Client: The binder covers a mostly helical surface of the DNA/RNA-binding protein Alba from Thermoplasma volcanium. It is an antibody Fv, numbered sequentially along each chain.

The target sequence is: MAEENIIFVGKKPTMNYVLAVVTQFNNNANKIIIKARGKTISKAVDVAEITRHKFIPDAKYEEIRLDTETLQGERGSSNVSSIEITLSR

The starting design is: VH: EVQLVQSGAEVKKPGSSVKVSCKASGGSFSLSYVSWVRQAPGQGLEWMGGIYIFFEIINYAQKFQGRVTITADESTSTAYMELSSLRSEDTAVYYCARGHILTFGFGFESWGQGTLVTVSS VL: NFMLTQPHSVSESPGKTVTISCTRSSGSIGSYGVYWYQQRPGSAPTTVIYRNTNRPSGVPDRFSGSIDSSSNSASLTISGLKTEDEADYYCQSFDGNSPIVVFGGGTKLTVL

Backbone model:
């Protein structure tokens, strides 16, 4: 996947990420990857669903990947859930 | 066809503010990206900032951050640009410009007629 | 954080073809779309090309846009040049990560 087609969902409002996804499709992207970890996973699903239902009705889920990421640091390790949602048209 | 009609020319003193309006007709106002672009006498086009109407998301050019405020009123299909702390180098024609966010990208499909703002002592 | 560079002026005779270049200083010209605007003296700009190569409704097909990735540039080509084509022409693109809009410096086209 090209890195310019990835939207990492963070603490901004949901509609900011929806706009980012919509503008990527408008710029000729065929495929967008929405990534999130932890608490923002539900927001990533909202982003995908709002995009599909309200703005890009011909977008389809190509792949949804769920995983666990282990973060290592000097303060110790931690596990966090992650999601990658691939939308294509 | 979307048409953009701007408020009339203004003469302002240094240190004051100006607020220019841009009324849209035809097409969808809510699915618009509306930008403000200025042109000083004999100079080129300079982007100041823009607003995604439905999303209420505003971007400003760094040069104007802190002096420009862009707003919109969906009920009247009108966008506004206010520039504060005016100086003589702010003398320019101010344009609003609009594109449909789903079909035109970040470019401009329609332009207003322009509003001359003259800043003189 | 990039510049679009255009020639200051170009001239050509009626009936001939002219090409106006637009070179991007950093980042790929083709990634973000290039737009072209015509501005006649005393008038607001009008759009002649959007998203690299597309013409809005009502723009004659003698106006065409193109991208050259090897020179990191876009071009506006006007064939069958008419005296009414005498105007300033601006290219425009943007920074993809936080869409910042940037215009080229403009090109004065004179039709002799």
């Amino acid at each position: 996947m090209a890195e310019e087609n990835i939207i990492f969902v963070g603490k901004k409002p949901t509609m900011n990420y929806v706009l980012a996804v919509v503008t990527q499709f408008n710029n000729n992207a065929n495929k967008i990857i929405i990534k999130a970890r932890g608490k923002t996973i539900s927001k990533a699903v909202d982003v995908a669903e709002i995009t599909r239902h309200k703005f890009i009705p011909d977008a389809k889920y190509e792949e949804i990947r769920l995983d666990t990421e282990t973060l290592q640091g000097e303060r110790g390790s931690s596990n966090v859930s992650s999601i990658e949602i691939t939308l294509s048209r | 066809e979307v048409q953009l009609v701007q408020s009339g020319a203004e003469v302002k003193k240094p240190g004051s503010s100006v607020k220019v309006s841009c009324k849209a007709s035809g097409g969808s106002f809510s699915l618009s990206y509306v930008s403000w672009v200025r042109q000083a006498p004999g100079q080129g086009l300079e982007w100041m900032g823009g607003i995604y109407i439905f999303f209420e998301i505003i971007n400003y050019a760094q040069k104007f951050q802190g002096r420009v405020t862009i707003t919109a009123d969906e009920s009247t299909s009108t966008a506004y640009m206010e520039l504060s702390s005016l100086r003589s180098e702010d003398t320019a024609v101010y344009y609003c410009a609009r594109g449909h966010i789903l079909t035109f990208g970040f470019g401009f499909e329609s332009w207003g007629q322009g509003t001359l703002v003259t800043v003189s002592s | 954080n990039f510049m679009l560079t255009q020639p200051h002026s170009v001239s050509e005779s009626p009936g001939k073809t002219v090409t106006i270049s637009c070179t991007r200083s950093s980042g790929s010209i083709g990634s973000y779309g290039v737009y072209w605007y015509q501005q006649r003296p005393g008038s607001a700009p009008t759009t002649v090309i959007y998203r690299n190569t597309n013409r809005p409704s009502g723009v004659p097909d003698r106006f065409s846009g193109s991208i050259d990735s090897s020179s990191n540039s876009a071009s506006l080509t006007i064939s069958g040049l008419k005296t009414e084509d005498e105007a300033d022409y601006y290219c425009q693109s943007f920074d993809g990560n936080s869409p910042i809009v940037v215009f080229g410096g403009g090109t004065k086209l004179t039709v002799l």

How do they meet?

Consultant: Every structure and binding outcome here is computed, and none comes from measurement. In heavy-chain CDR-H2, Tyr52, Phe54, Phe55 and Ile57 cover a largely nonpolar patch around target Met15, Val18, Leu19 and the target's own Phe55. CDR-H3 reaches target Thr23, Asn26 and Phe55, while light-chain Arg51 hydrogen-bonds to target Asn26 and Asn28.

Client: True or false: with heavy-chain F55M, the binder holds the target less well than the starting design.

Consultant: True, it is predicted to bind less well, so phenylalanine stays. Its ring lies against target Met15, Val18, Leu19 and Phe55, whereas the methionine variant has no reliable placement. A flexible chain may be a poor substitute for that broad, rigid face.

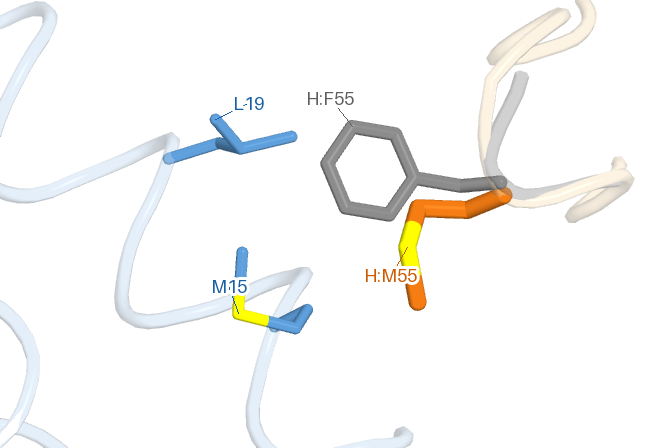
Heavy-chain F55M near target Met15 and Leu19, with the old binder overlaid on the new pose, the old side chain gray, the new one orange and target residues blue. Throughout, dashed lines are the polar contacts of just the one model drawn; a bond that most other predictions lack is treated as absent in the text.

Client: Does light-chain S98P strengthen the binder's hold?

Consultant: Yes, predicted binding strengthens, and the mutation is carried forward. Serine makes no consistent contact from this CDR-L3 position, but proline rests against target Leu19. Light-chain Tyr32 also gains contacts with target Thr23 and Asn27. Proline may help by adding nonpolar surface and restricting the loop.

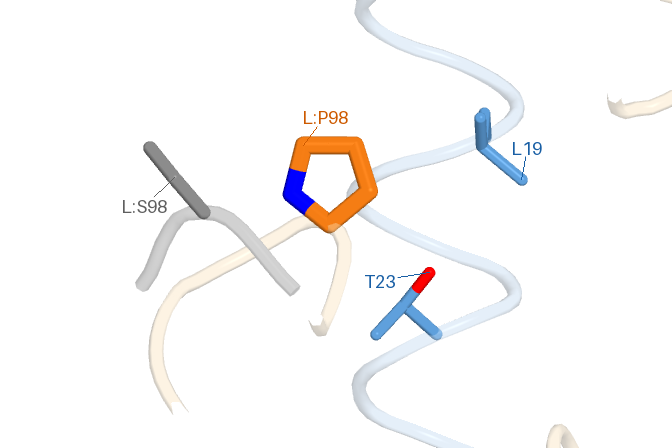
Light-chain S98P near target Leu19 and Thr23, with the old binder overlaid on the new pose.

Client: Does light-chain N97K bind more or less avidly than the best design so far?

Consultant: Less avidly, by prediction, so it is dropped. Asparagine grazes target Ile7, Ala20, Thr23 and Gln24; lysine brushes only Gln24. Although CDR-H3 gains packing, light-chain Pro98 leaves target Leu19, and light-chain Arg51 loses its bond to the target Asn26 backbone.

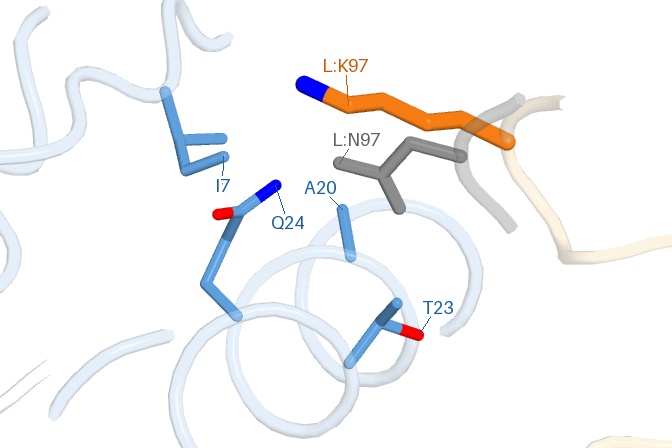
Light-chain N97K near target Ile7, Ala20, Thr23 and Gln24.

Client: Pick the word for binding with heavy-chain F55Y: stronger or weaker?

Consultant: Weaker, by a large predicted margin. The variant cannot be placed with confidence, so its contacts are uncertain. Tyrosine's hydroxyl may be costly to bury in the nonpolar patch that phenylalanine covers.

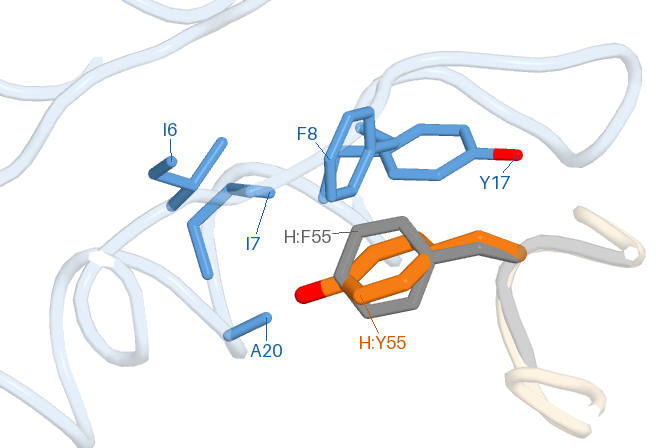
Heavy-chain F55Y near target Ile6, Ile7, Phe8, Tyr17 and Ala20, with the old binder overlaid on the new pose.

Client: Does light-chain Y32F damage the interface?

Consultant: No, binding is expected to hold about level, and tyrosine stays. Without its hydroxyl, this CDR-L1 residue loses a hydrogen bond to target Gln24 and packing on Thr23, but keeps its packing and backbone bond with Asn27. The hydroxyl seems dispensable.

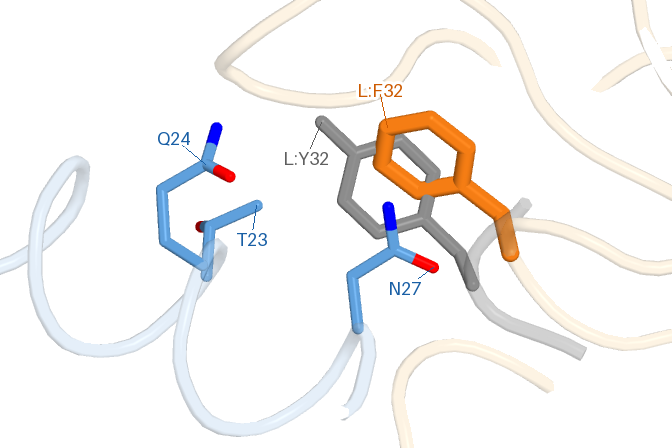
Light-chain Y32F near target Thr23, Gln24 and Asn27.

Client: True or false: with light-chain G33N, binding falls below the best design so far.

Consultant: False; it is predicted to bind better, and the mutation is kept. Glycine has no steady contact. Asparagine hydrogen-bonds to target Asn28 and the Asn26 backbone, while its own backbone bonds to target Asn27. An amide can both donate and accept, which suits this polar stretch. That apparently outweighs lost contacts from light-chain Tyr32 and Pro98.

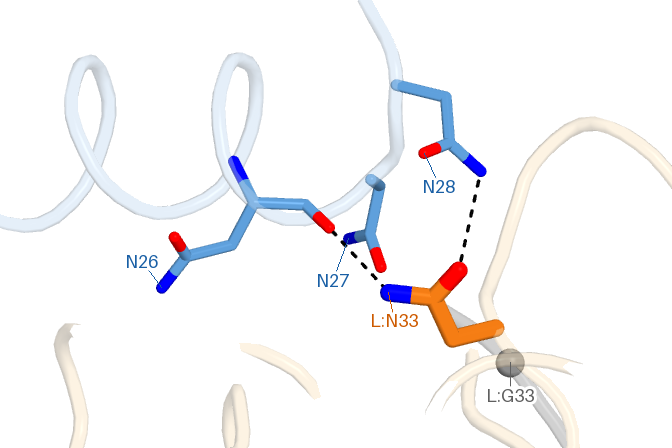
Light-chain G33N near target Asn26, Asn27 and Asn28.

Client: Does heavy-chain L102W tighten the binder's grip?

Consultant: No, modelled binding stays roughly where it is, so leucine remains. From CDR-H3, leucine touches target Phe55. Tryptophan also bonds to that residue's backbone and reaches target Ile56 and Pro57. Contacts with target Thr23 and Ala20 are lost elsewhere, perhaps cancelling the gain.

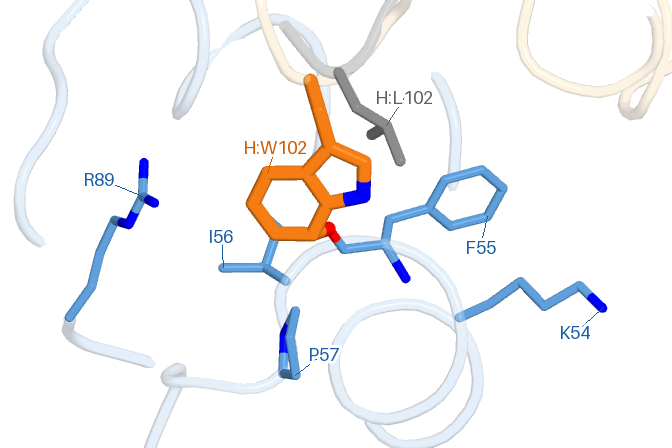
Heavy-chain L102W near target Phe55, Ile56 and Pro57.

Client: With light-chain Asn33 in place, does light-chain N97K bind more or less avidly?

Consultant: Slightly less avidly in this prediction, so asparagine stays. It now packs against target Ala20 and Thr23 and bonds to the Ala20 backbone. Lysine trades these for packing on target Glu4 and a bond to its backbone, apparently not quite an even exchange.

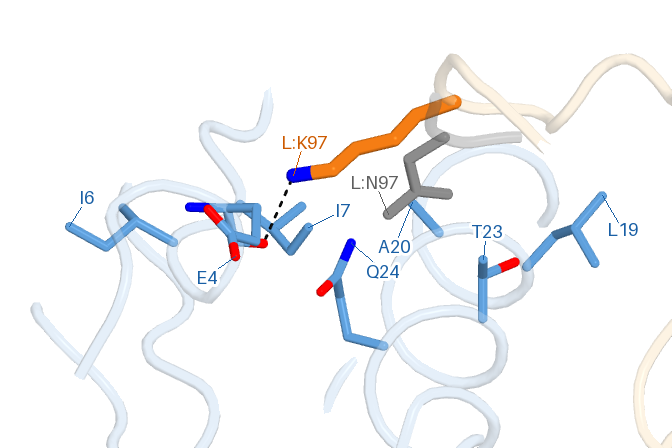
Light-chain N97K near target Glu4, Ala20 and Thr23.

Client: Stronger or weaker: which describes binding with heavy-chain F106Y?

Consultant: Weaker, as computed, so it is set aside. This CDR-H3 phenylalanine lies against target Leu19 and Thr23. Tyrosine adds hydrogen bonds to Thr23 but leaves Leu19, and the bonds around target Asn26 rearrange. New hydrogen bonds need not repay the cost of taking a polar group out of water.

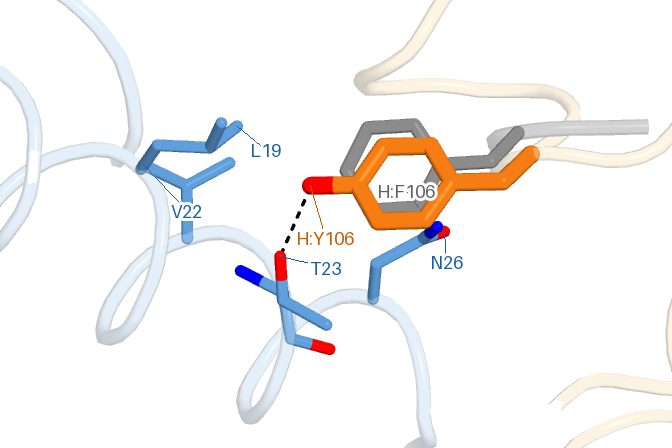
Heavy-chain F106Y near target Leu19, Val22, Thr23 and Asn26.

Client: Would light-chain N33Q harm the interface?

Consultant: No, predicted binding is about the same, and asparagine is retained. The longer glutamine keeps the bond to the target Asn26 backbone but loses those to Asn27 and Asn28. This suggests that the Asn26 bond may matter most.

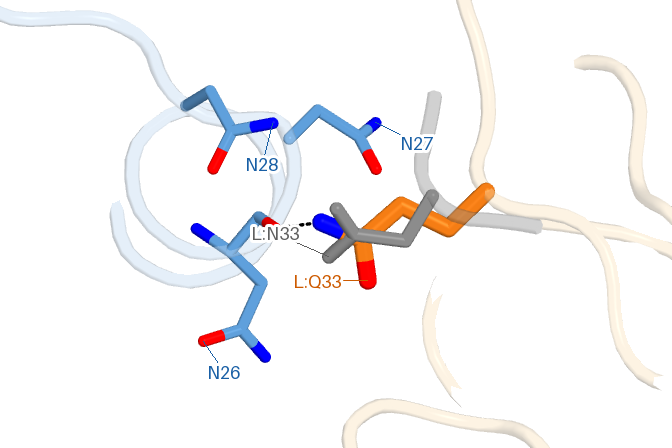
Light-chain N33Q near target Asn26, Asn27 and Asn28.

Client: True or false: heavy-chain F106K binds less well than the best design so far.

Consultant: True, predicted binding is far worse. No dependable pose emerges to compare with phenylalanine's packing on target Leu19 and Thr23. A charge is plausibly hard to accommodate against that largely nonpolar surface.

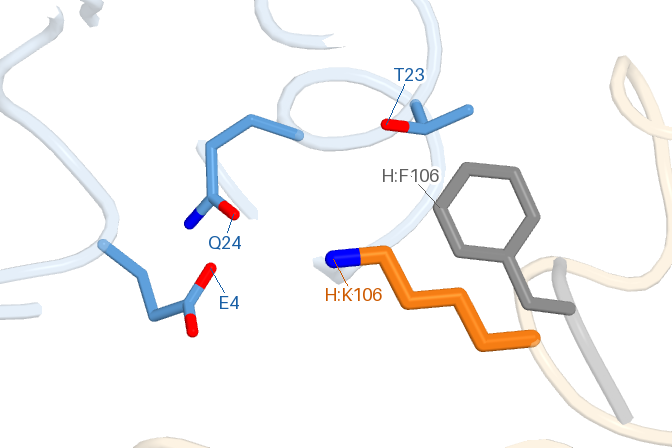
Heavy-chain F106K near target Glu4, Thr23 and Gln24, with the old binder overlaid on the new pose.

Client: Does light-chain Y32N strengthen binding?

Consultant: No, computed binding hardly moves, so tyrosine stays. A hydrogen bond to target Asn27 replaces the ring's packing there, while nearby contacts are both gained and lost. The position does not appear to need a ring.

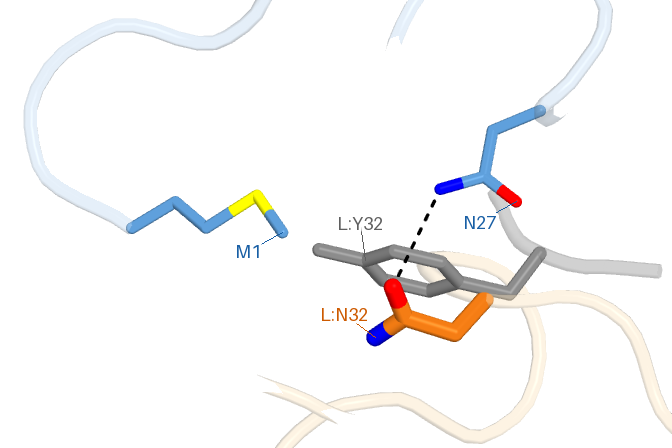
Light-chain Y32N near target Met1 and Asn27.

Client: Is heavy-chain I57L a more or less avid binder than the best design so far?

Consultant: Less avid, the prediction says, so isoleucine remains. Both side chains touch target Asn16 and Leu19, so their contacts do not explain the result. Isoleucine's branching near the backbone may simply fit better.

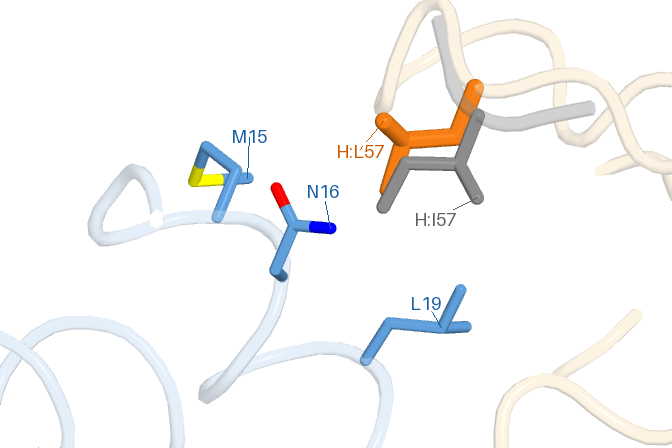
Heavy-chain I57L near target Met15, Asn16 and Leu19.

Client: Which word fits binding with heavy-chain F106L, stronger or weaker?

Consultant: Neither; it is predicted to be about equal and is not adopted. Leucine keeps the contact with target Thr23 and gives up Leu19. A smaller nonpolar side chain apparently serves as well as the ring.

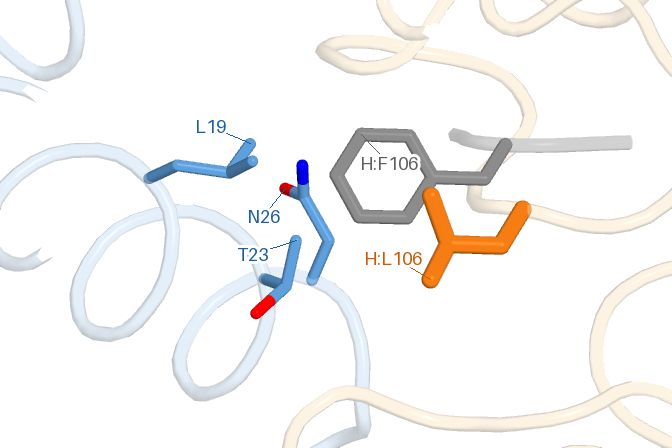
Heavy-chain F106L near target Leu19, Thr23 and Asn26.

Client: Would heavy-chain F106W damage the interface?

Consultant: Yes, binding is expected to suffer, so it is dropped. Tryptophan preserves packing on target Leu19 and Thr23 and adds a hydrogen bond to Thr23. However, light-chain Tyr32, Asn97 and Pro99 lose contacts, suggesting that its bulk disturbs the neighbouring loops.

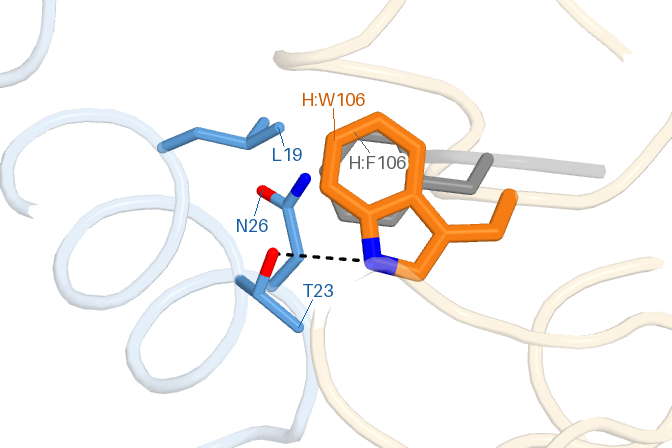
Heavy-chain F106W near target Leu19, Thr23 and Asn26.

Client: True or false: with heavy-chain F106V, the binder falls short of the best design so far.

Consultant: False; predicted binding improves, and valine is carried forward. It leaves target Leu19 and only skims Thr23. The backbones of heavy-chain Leu102 and Gly105 now bond to target Asn26, replacing the bond from heavy-chain Ile101, and the light-chain Ser31 backbone bonds to target Asn27. A compact nonpolar residue may let the loops settle more favorably.

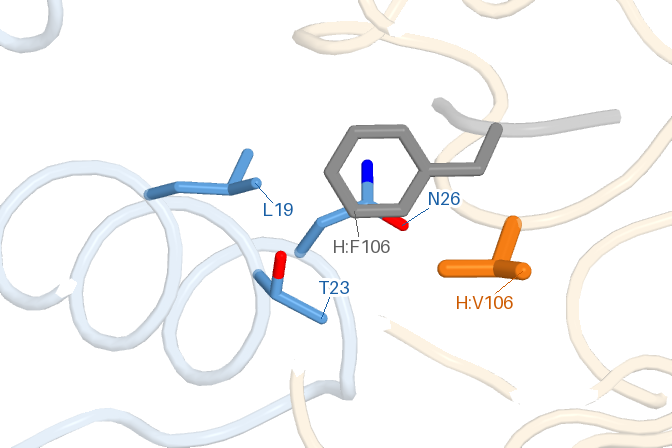
Heavy-chain F106V near target Leu19, Thr23 and Asn26.

Client: Does heavy-chain Y52H strengthen the hold on the target?

Consultant: No, modelled binding weakens, so tyrosine stays. Both rings touch target Leu19, but with histidine, heavy-chain Leu102 and Gly105 lose their bonds to target Asn26, and heavy-chain Ile101 regains its own. The smaller, more polar ring may cover the leucine less well.

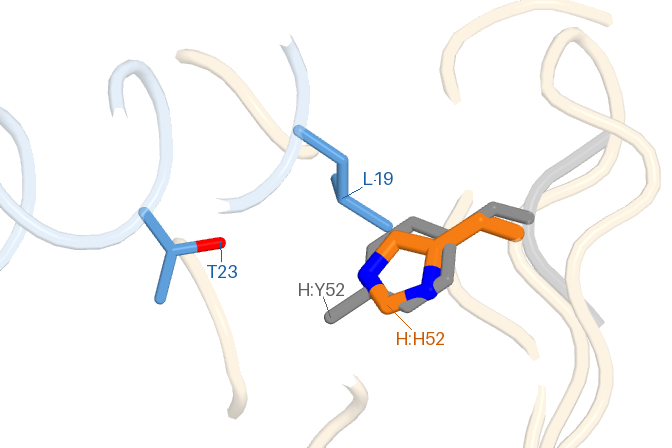
Heavy-chain Y52H near target Leu19 and Thr23.

Client: Does heavy-chain G105L bind more or less avidly than the best design so far?

Consultant: Far less avidly, by prediction, so glycine stays. Its backbone bonds to target Asn26, whereas the leucine variant has no trustworthy pose. The loop may need glycine's backbone freedom, or lack room for leucine.

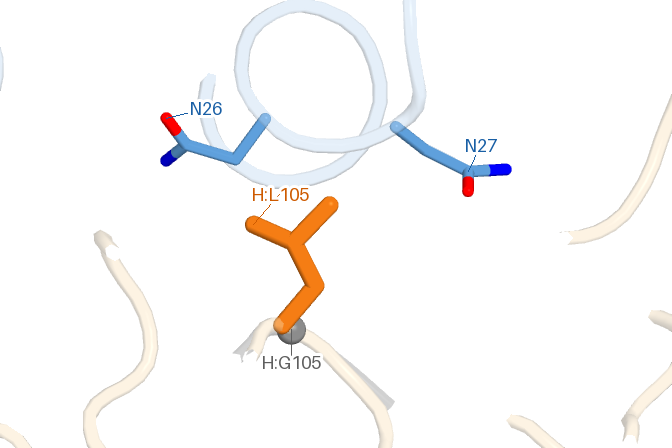
Heavy-chain G105L near target Asn26 and Asn27, with the old binder overlaid on the new pose.

Client: Which design is best across the trials?

Consultant: The one combining light-chain S98P and G33N with heavy-chain F106V. It is predicted to bind far better than the start, with moderate confidence in its interface.

Its sequence is: VH: EVQLVQSGAEVKKPGSSVKVSCKASGGSFSLSYVSWVRQAPGQGLEWMGGIYIFFEIINYAQKFQGRVTITADESTSTAYMELSSLRSEDTAVYYCARGHILTFGVGFESWGQGTLVTVSS VL: NFMLTQPHSVSESPGKTVTISCTRSSGSIGSYNVYWYQQRPGSAPTTVIYRNTNRPSGVPDRFSGSIDSSSNSASLTISGLKTEDEADYYCQSFDGNPPIVVFGGGTKLTVL

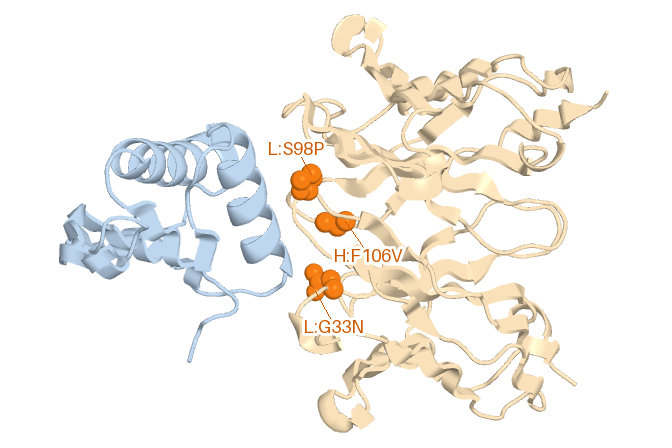
The whole final complex, with the target pale blue, the binder pale orange and side chains that differ from the start as orange spheres.

Client: What does this target want from a binder?

Consultant: The predictions favor closely fitted nonpolar cover over target Met15, Val18, Leu19 and Phe55, supplied by heavy-chain Tyr52, Phe54, Phe55 and Ile57. Along target Asn26 to Asn28, they favor hydrogen bonds from an amide at light-chain 33, from light-chain Arg51 and from the CDR-H3 backbone, with glycine at heavy-chain 105 and compact valine at 106. In CDR-L3 they prefer light-chain Asn97 and Pro98, although the proline's direct contact does not persist. Light-chain 32 and heavy-chain 102 tolerate the mutations tried.

They disfavor methionine or tyrosine at heavy-chain 55, histidine at 52, leucine at 57 or 105, and polar, charged or larger replacements for phenylalanine at 106, as well as lysine at light-chain 97. Extra contacts from one side chain are no guarantee of better predicted binding, so judge each mutation across the whole interface.